# Nanobody design review: a YcfA family protein

The target is a YcfA family protein.

Target sequence: MSEKMPVVSGKTLIRFLESIGYEVARQRGSHVRLVKSTMAGNHKITIPNHNPVAKGTLSDILSKVSLWCQIDKQHLAARLKEF

Starting nanobody, numbered sequentially along the chain: QVQLQESGGGLVQPGGSLRLSCAASGFTFSTYAMYWVRQAPEKGLEWVSTITARNGKTYYKDSVKGRFTVSRDNAKNTLYLQMNSLKPEDAAQYYCATDAGGGGRYMAYRGQGTQVTVSS

Predicted structure:
Amino acid sequence: MSEKMPVVSGKTLIRFLESIGYEVARQRGSHVRLVKSTMAGNHKITIPNHNPVAKGTLSDILSKVSLWCQIDKQHLAARLKEF
Amino acid sequence: QVQLQESGGGLVQPGGSLRLSCAASGFTFSTYAMYWVRQAPEKGLEWVSTITARNGKTYYKDSVKGRFTVSRDNAKNTLYLQMNSLKPEDAAQYYCATDAGGGGRYMAYRGQGTQVTVSS
């Protein structure tokens, strides 16, 4: 489960999420707020801009993105690994 | 109603260029990220490129980086993909896609596509 998560920086994770439709809304210290807007509403997620992002934190973030964007979590992780 | 119509595909020789267009209507084009994806026979959909809504940041699959350029014209509600130095492995049906047609779903809507064929 967690051993499938790639080792990535917060910077790489942010760029990856932008590539699937998120945009940076603001940054507070080491935390970056991303927003993906739709006709039905907004999904907001905060990324700890650490290097690397802890694997548990990364897994939780990808679970939330998977649910909101309706993308398989393993597919997300695989794309992120190759990003 | 979200509508996307791709055009500009065709037959080119290796090393050639094509410019794809995607005409969009039925949503506020400037507020959504736009994507290019492609599908070769007997393969799944492959992400090619993204351009973000507000700041116009661009992202590319590694194999097309440096050869393809995504751009948008918000005044014309049109997305473009300039494809240079085309290779046989770039041959595919190309689709533009957007999140605008669904309740948060990634690439909730895509057009019917345009065929790119690369052969000598």
């Amino acid at each position: 489960m967690s051993e499938k998560m790639p080792v990535v920086s917060g910077k790489t994770l942010i760029r990856f999420l932008e590539s699937i439709g998120y945009e940076v809304a603001r940054q507070r210290g080491s935390h970056v707020r991303l927003v993906k807007s739709t006709m039905a509403g907004n999904h907001k997620i905060t990324i700890p801009n650490h290097n690397p992002v802890a694997k548990g934190t990364l897994s939780d973030i990808l679970s939330k993105v998977s649910l909101w964007c309706q993308i398989d979590k393993q597919h997300l992780a695989a794309r992120l690994k190759e990003f | 109603q979200v509508q996307l119509q791709e055009s500009g595909g065709g037959l080119v020789q290796p090393g050639g260029s094509l410019r794809l267009s995607c005409a969009a209507s039925g949503f506020t084009f400037s507020t959504y990220a736009m994507y290019w994806v492609r599908q070769a026979p007997e393969k799944g959909l492959e992400w090619v490129s993204t351009i973000t809504a507000r700041n116009g940041k661009t992202y590319y699959k590694d194999s097309v980086k440096g050869r393809f350029t995504v751009s948008r014209d918000n005044a014309k509600n049109t997305l473009y993909l300039q494809m240079n130095s085309l290779k046989p492995e770039d041959a595919a049906q190309y689709y533009c896609a957007t999140d605008a047609g669904g309740g948060g779903r990634y690439m909730a809507y895509r057009g019917q596509g345009t065929q790119v064929t690369v052969s000598s």

All structures and binding outcomes here are computational predictions, and none has been measured in an assay.

## CDR1, CDR3 and the target's Met39 loop

With phenylalanine in place of Tyr32 and glutamate in place of Gly102, the nanobody is a better predicted binder than the starting design. In CDR1, Tyr32 rests against the target's Thr38 and hydrogen-bonds to the backbone of Met39. Phenylalanine gives up that bond but lies along Ser37, Thr38 and Met39, while Glu102 in CDR3 only grazes Met39. In CDR2, Asn55 gains contact with the target's Glu23 as Ala53 loses a backbone bond to it. The broader ring contact may explain the gain, though the mutations are not separated. This design becomes the parent, the base for further mutations.

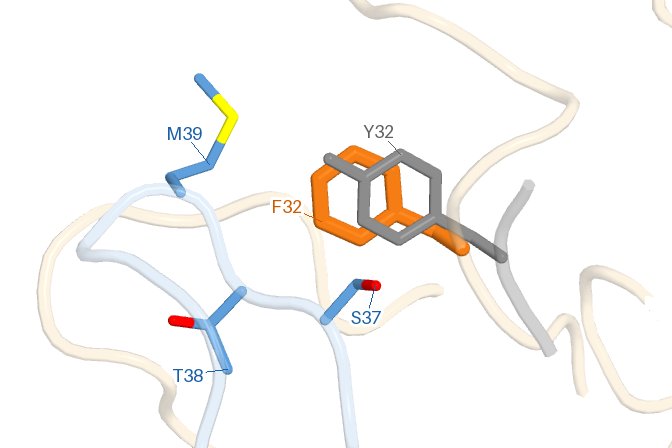
Phenylalanine in place of Tyr32 beside Ser37, Thr38 and Met39, with the old side chain gray, the new one orange and target residues blue. The close-ups each come from a single predicted structure, whose polar contacts are dashed; some don't hold up in repeat predictions, and the text doesn't count them.

Tyrosine in place of Gly101 and leucine in place of Arg105, both in CDR3, are expected to reduce affinity. Position 101 goes from brushing the target's Met39 to sharing a backbone hydrogen bond with it, and leucine meets the target's Gln70 as arginine does. The binder's Thr52 also gains a bond to Glu23. These contacts do not explain the decline, and the parent stays.

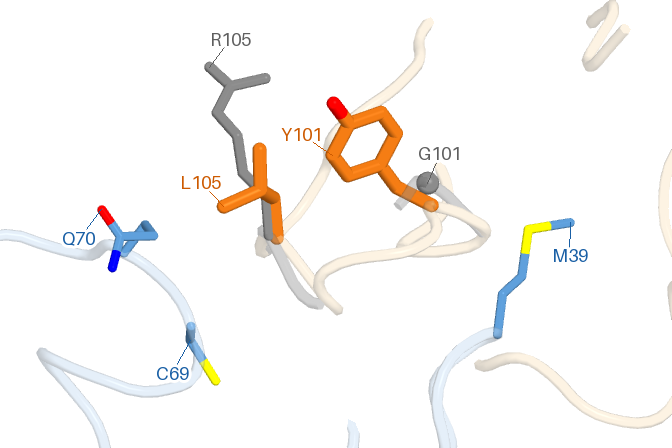
Leucine in place of Arg105 and tyrosine in place of Gly101, with target Met39, Cys69 and Gln70.

## CDR2 beside the target's glutamates

With glutamine in place of Thr31 and aspartate in place of Asn55, predicted binding is essentially unchanged. Either residue at CDR1 position 31 only skims the target's Ser37. Asp55 keeps the backbone hydrogen bond to the target's Glu23 but brings negative charge near Glu18 and Glu23. Any repulsion appears small or offset, and neither mutation is kept.

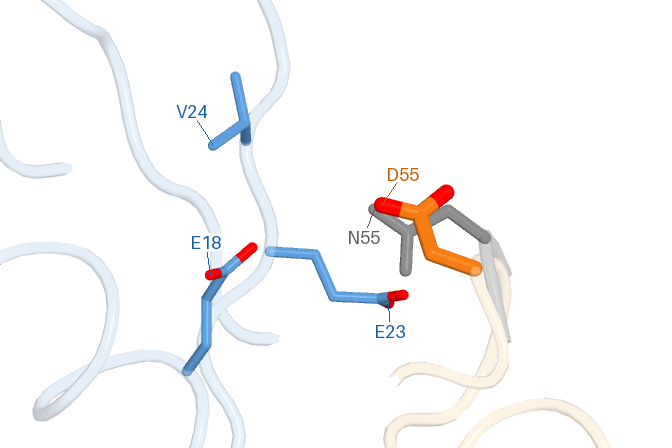
Aspartate in place of Asn55, with target Glu18, Glu23 and Val24.

## The CDR3 backbone and the aromatic contacts

Isoleucine in place of Glu102 increases predicted affinity. Where glutamate hardly reaches the target, the backbone of Ile102 hydrogen-bonds to Thr38 and to the backbone of Ala40. The neighbouring Gly103 gains a backbone bond to the target's His43, although Asn55 loses its close fit against Glu23. Because the new bonds come from the main chain, the β-branched side chain may act by favoring a suitable loop shape. This design is the new parent.

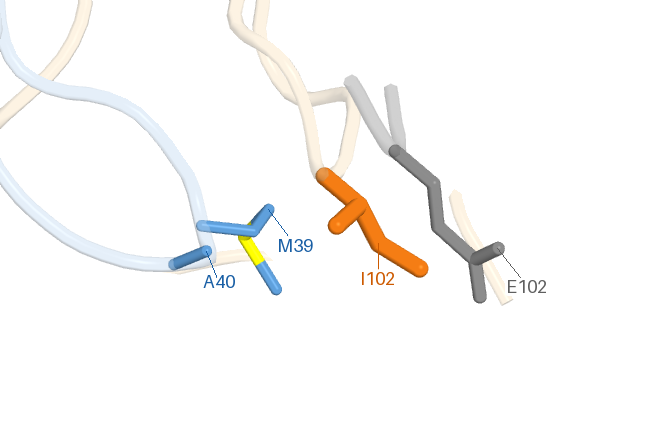
Isoleucine in place of Glu102, with target Met39 and Ala40.

A design with serine in place of Phe32 and glycine in place of Ile102 is a far poorer predicted binder. Neither new residue holds a lasting contact, so the ring's fit along the target's Ser37 to Met39 and the bonds to Thr38 and Ala40 disappear. Bonds to the target's Gly21, Glu23 and His43 also go, while framework Trp47 gains contact with Arg79. Lost surface and a looser CDR3 could each contribute. The parent is retained.

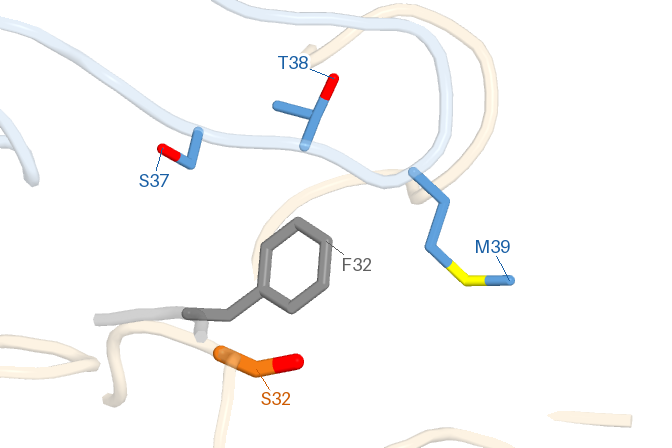
Serine in place of Phe32, with target Ser37, Thr38 and Met39.

Glycine in place of Ile102, now with phenylalanine in place of Tyr106, lowers predicted affinity sharply. Phe106 preserves CDR3's contacts with the target's Ile20, Cys69 and Ile71 but has no hydroxyl to bond with Arg79. Binder positions 101 to 103 lose their backbone bonds, and Arg54 loses a salt bridge to the target's Glu23. The repeated decline casts suspicion on Gly102, without excluding a role for the hydroxyl. Both mutations are dropped.

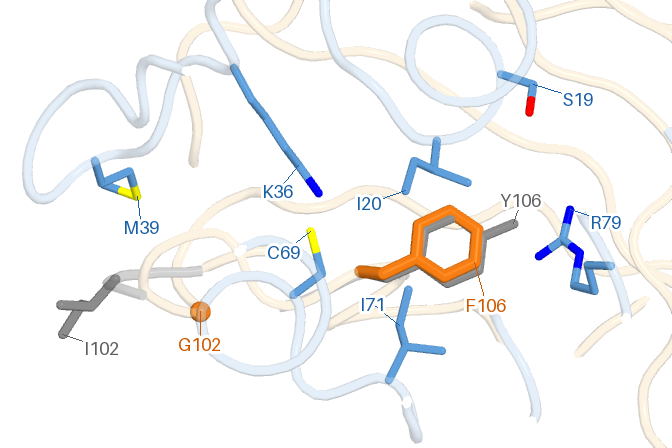
Phenylalanine in place of Tyr106 and glycine in place of Ile102, with target residues including Ile20, Met39, Cys69, Ile71 and Arg79.

With phenylalanine in place of Tyr35 and phenylalanine in place of Ala100, predicted binding is greatly reduced. The CDR1 ring still meets the target's Ile20 but cannot hydrogen-bond to the backbone of Ile20 and Gly21. In CDR3, position 100 trades a faint contact with Met39 for faint ones with Ile20 and Lys36. The nanobody shifts, bringing its Val2 and Phe27 against Met39 and losing the backbone bonds from positions 101 and 102. Either the missing hydroxyl or the added bulk could be responsible, and the parent stands.

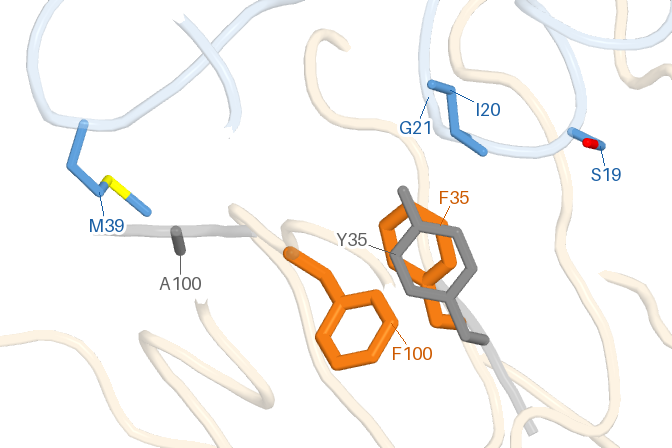
Phenylalanine in place of both Tyr35 and Ala100, with target Ser19, Ile20, Gly21 and Met39.

## CDR2 and the glycines of CDR3

Glutamine in place of Thr52 and methionine in place of Gly103 make a much poorer predicted binder. Thr52 sits against the target's Glu18 and Glu23; the longer glutamine stays against Glu23 and bonds to the backbone of Glu18 and Tyr22. However, its CDR2 neighbours lose contacts, including the salt bridge from Lys57 to Glu18. Met103 gives up the bond to the target's His43 and only brushes Thr38 and Trp68. New hydrogen bonds apparently do not make up for these losses, and the design is set aside.

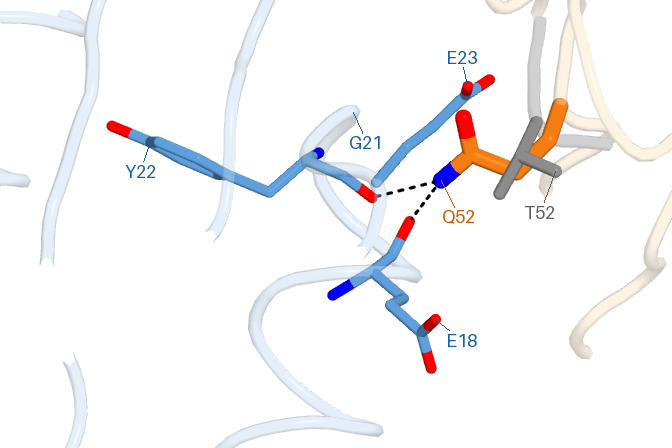
Glutamine in place of Thr52, with target Glu18, Gly21, Tyr22 and Glu23.

With leucine in place of Ile102 and tyrosine in place of Gly104, predicted affinity decreases steeply. Tyr104 exchanges a backbone bond to the target's Lys36 for contact with Ala40 and Trp68. Leu102 makes no stable contact, and the backbone bonds from positions 101 to 103 vanish. The binder's Tyr35 also swaps its bond to Gly21 for one to Lys36. Hydrophobic side chains alone seem insufficient to hold this loop, though either mutation could disturb it. The parent is kept.

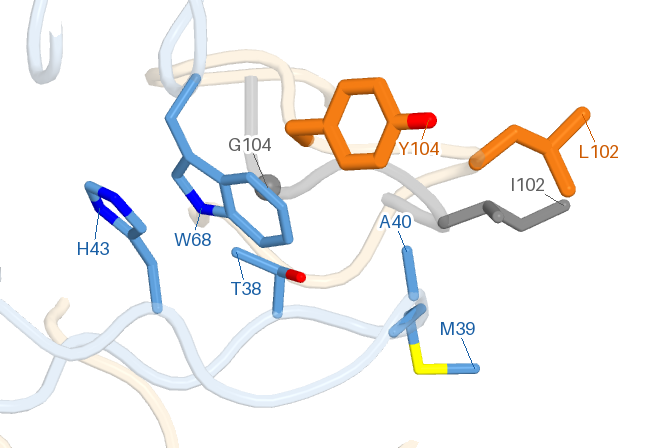
Tyrosine in place of Gly104 and leucine in place of Ile102, with target Thr38, Met39, Ala40, His43 and Trp68.

Glutamine in place of Asn55 and serine in place of Gly101 are expected to enhance affinity. Gln55 keeps the backbone bond to the target's Glu23, lies against that residue and adds a hydrogen bond to the backbone of Val24, while Arg54 loses some contact with Glu23. Ser101 retains glycine's backbone bond with the target's Met39. Glutamine's extra reach may suit this target strand, and serine may steady CDR3, but their contributions cannot be separated. Both pass into the new parent.

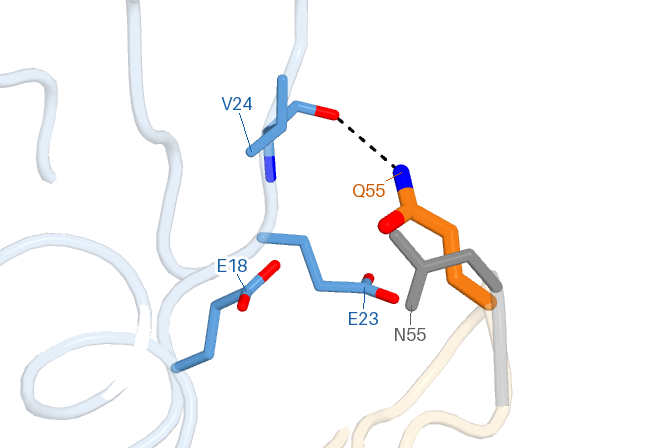
Glutamine in place of Asn55, with target Glu18, Glu23 and Val24.

## Around the binder's Ala53 and Ala100

Leucine in place of both Ala53 and Ala100 gives far lower predicted affinity. In the parent, these alanines lightly touch the target's Glu23 and Met39, respectively. The variant cannot be placed reliably on the target, so its contacts are unknown and crowding is only a guess. Neither leucine is adopted.

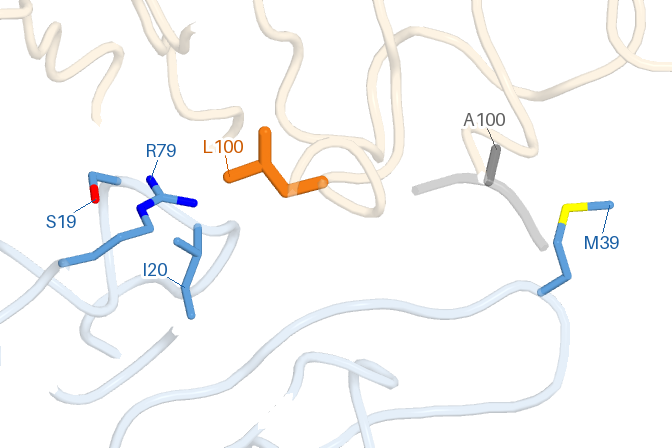
Leucine in place of Ala100, laid onto the parent's pose, with target Ser19, Ile20, Met39 and Arg79.

With tryptophan in place of Phe32 and asparagine in place of Ala53, predicted binding is strongly reduced. Tryptophan covers the same target stretch, Ser37 to Met39, and Asn53 only grazes Glu23 and Ser37. Elsewhere, the binder's Thr52 and Lys57 lose their fit against Glu18 and Tyr59 leaves Phe83, while Trp47 meets Ser19. One or both larger residues may unseat CDR2. The parent remains.

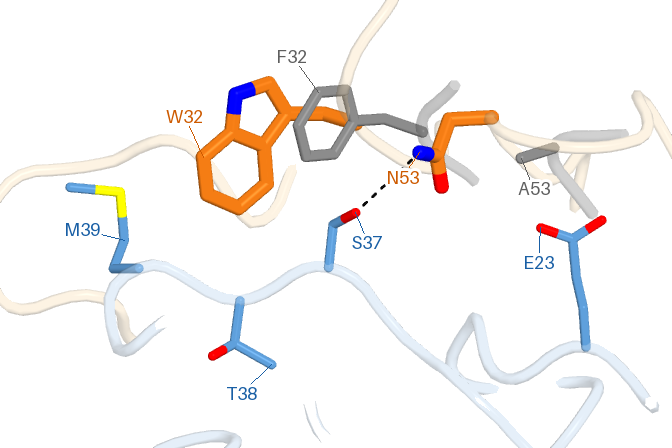
Tryptophan in place of Phe32 and asparagine in place of Ala53, with target Glu23, Ser37, Thr38 and Met39.

## CDR1 and CDR3 near the target's Ile20 and Gln70

The design carrying phenylalanine in place of Ile102 and tyrosine in place of Gly104 is a far poorer predicted binder. The backbone bonds from these positions to the target's Lys36, Thr38 and Ala40 disappear. Phe102 merely skims Met39 and Gln70, and Tyr104 settles against Ile71. The binder's Arg105 gains a salt bridge to Asp72, but Tyr35, Thr52 and Tyr59 all lose contacts. Both designs with Tyr104 also change position 102, so tyrosine cannot be blamed alone. Neither mutation is carried forward.

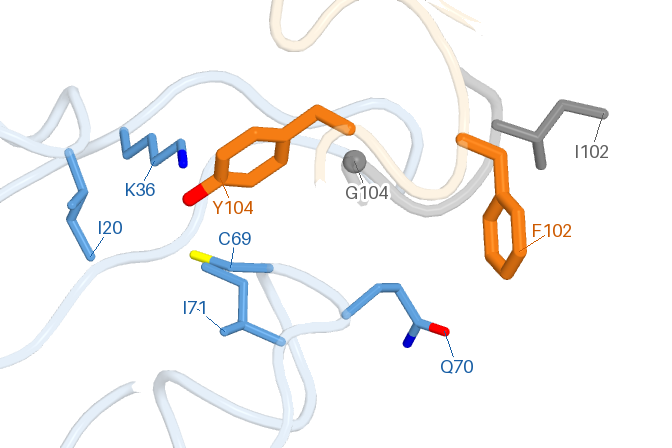
Tyrosine in place of Gly104 and phenylalanine in place of Ile102, with the parent laid onto the new pose beside target Ile20, Lys36, Cys69, Gln70 and Ile71.

Isoleucine in place of Phe32 and histidine in place of Tyr35 are expected to reduce affinity greatly. Ile32 does not maintain the contact with the target's Ser37 to Met39. His35 scarcely reaches Ser19 and Ile20 and lacks tyrosine's bonds to the backbone of Ile20 and Gly21. Both CDR1 replacements are plausibly too short for these sites, and the parent is unchanged.

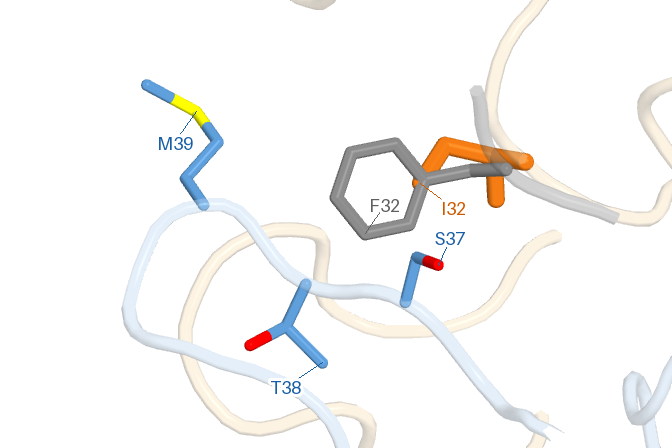
Isoleucine in place of Phe32, with target Ser37, Thr38 and Met39.

With serine in place of Thr31 and phenylalanine in place of Arg105, predicted affinity is lower. Position 31 still brushes the target's Ser37, and position 105 still lies against Gln70, but Gly103 and Gly104 lose their backbone bonds to His43 and Lys36. Together with the earlier leucine, this hints that position 105 prefers arginine to a hydrophobic residue, although each design includes a second mutation. The parent stays.

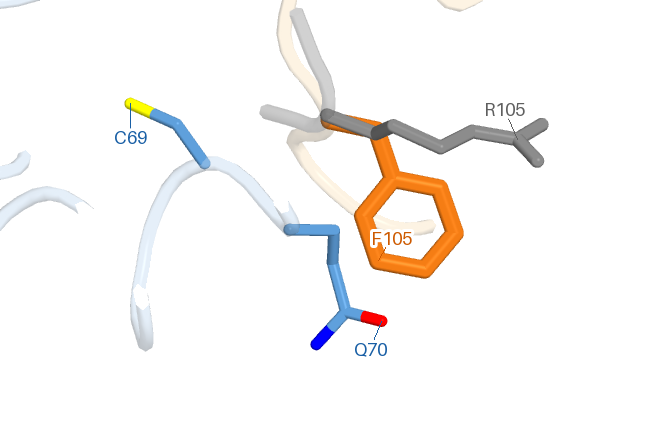
Phenylalanine in place of Arg105, with target Cys69 and Gln70.

## The charged residues of CDR2

Glutamate in place of Arg54 decreases predicted affinity sharply. The backbone bond to the target's Glu23 survives, but Thr52 and Lys57 no longer rest against Glu18, and Tyr35 loses its bond to Gly21. Reversing the charge beside the target's glutamates probably repels this part of the binder. The effect seems to depend on position, since the design with Asp55 shows no comparable decline. Arg54 is retained.

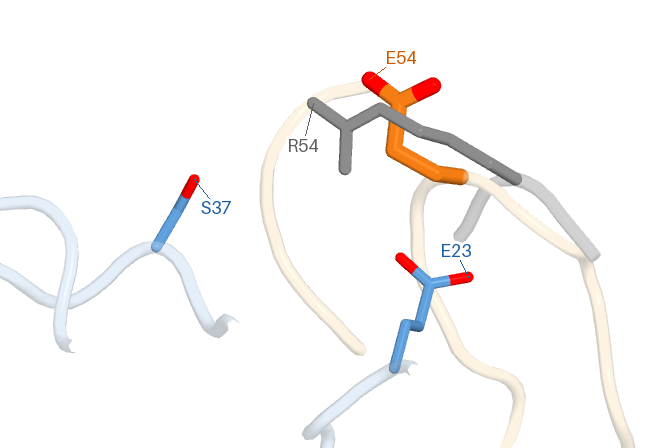
Glutamate in place of Arg54, with target Glu23 and Ser37.

Phenylalanine in place of Lys57 and tryptophan in place of Gly103 yield a poorer predicted binder. Phe57 cannot form lysine's salt bridge with the target's Glu18 and makes only glancing contact. Trp103 leans on the target's Ala40 but loses the backbone bond to His43, while Thr52 and Gln55 lose bonds to Glu23 and Val24, respectively. The added aromatic surface seems a poor exchange for these polar contacts, and the parent is kept.

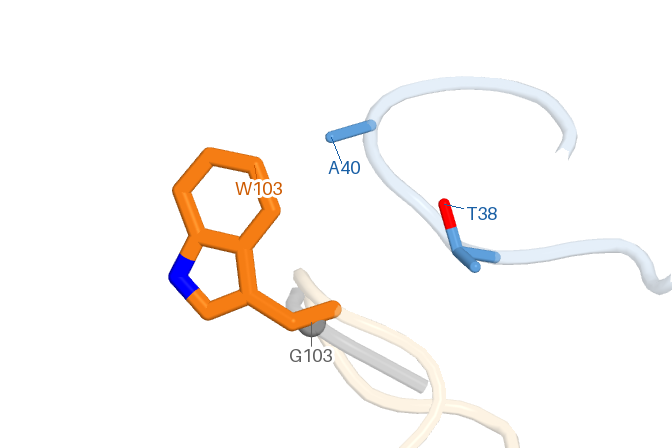
Tryptophan in place of Gly103, with target Thr38 and Ala40.

## The whole interface

The best design has phenylalanine in place of Tyr32, glutamine in place of Asn55, serine in place of Gly101 and isoleucine in place of Gly102. It is a far better predicted binder than the starting nanobody, and its interface is modelled with confidence.

Final sequence: QVQLQESGGGLVQPGGSLRLSCAASGFTFSTFAMYWVRQAPEKGLEWVSTITARQGKTYYKDSVKGRFTVSRDNAKNTLYLQMNSLKPEDAAQYYCATDASIGGRYMAYRGQGTQVTVSS

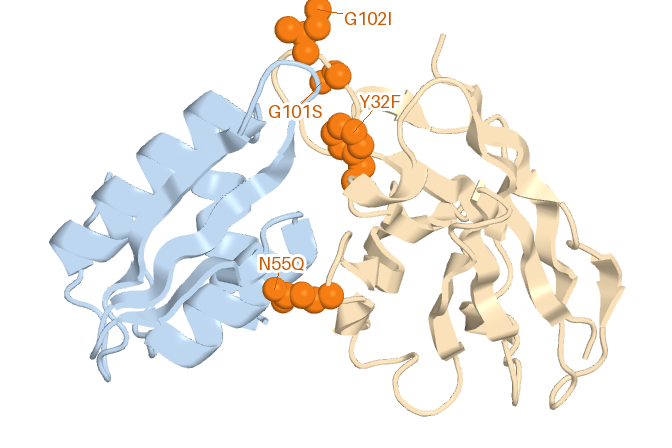
The final complex, with the target pale blue, the binder pale orange and side chains that differ from the start as orange spheres.

Along the target's Lys36 to His43, the predictions favor a CDR3 that binds through the backbone of positions 101 to 104. Isoleucine at 102 has the clearest support, as the only gain traced to a single mutation, and it sits with serine at 101 and glycines at 103 and 104. On either side, the binder's Asp99 pairs with Lys36, Arg105 lies against Gln70, and Tyr106 covers Ile20, Cys69 and Ile71 while bonding to Arg79.

In CDR1, they favor phenylalanine at 32 against the target's Ser37 to Met39, and tyrosine at 35 to reach the backbone of Ile20 and Gly21. Facing the acidic Glu18 and Glu23, they favor a polar, positively charged CDR2 with Thr52, Arg54, Gln55 and Lys57. The binder's Thr50 and Tyr59 add hydrogen bonds to the target's Ser19 and Glu18, though, like Asp99, they are untested by mutation.

The predictions argue most directly against glutamate at 54. Less certainly, because the evidence comes from paired mutations, they disfavor bulk at 53, 100, 103 and 104, hydrophobic residues at 57 and 105, and loss of the ring at 32 or the hydroxyls at 35 and 106. Overall, they favor preserving CDR3's backbone hydrogen bonds over adding side-chain contact at their expense.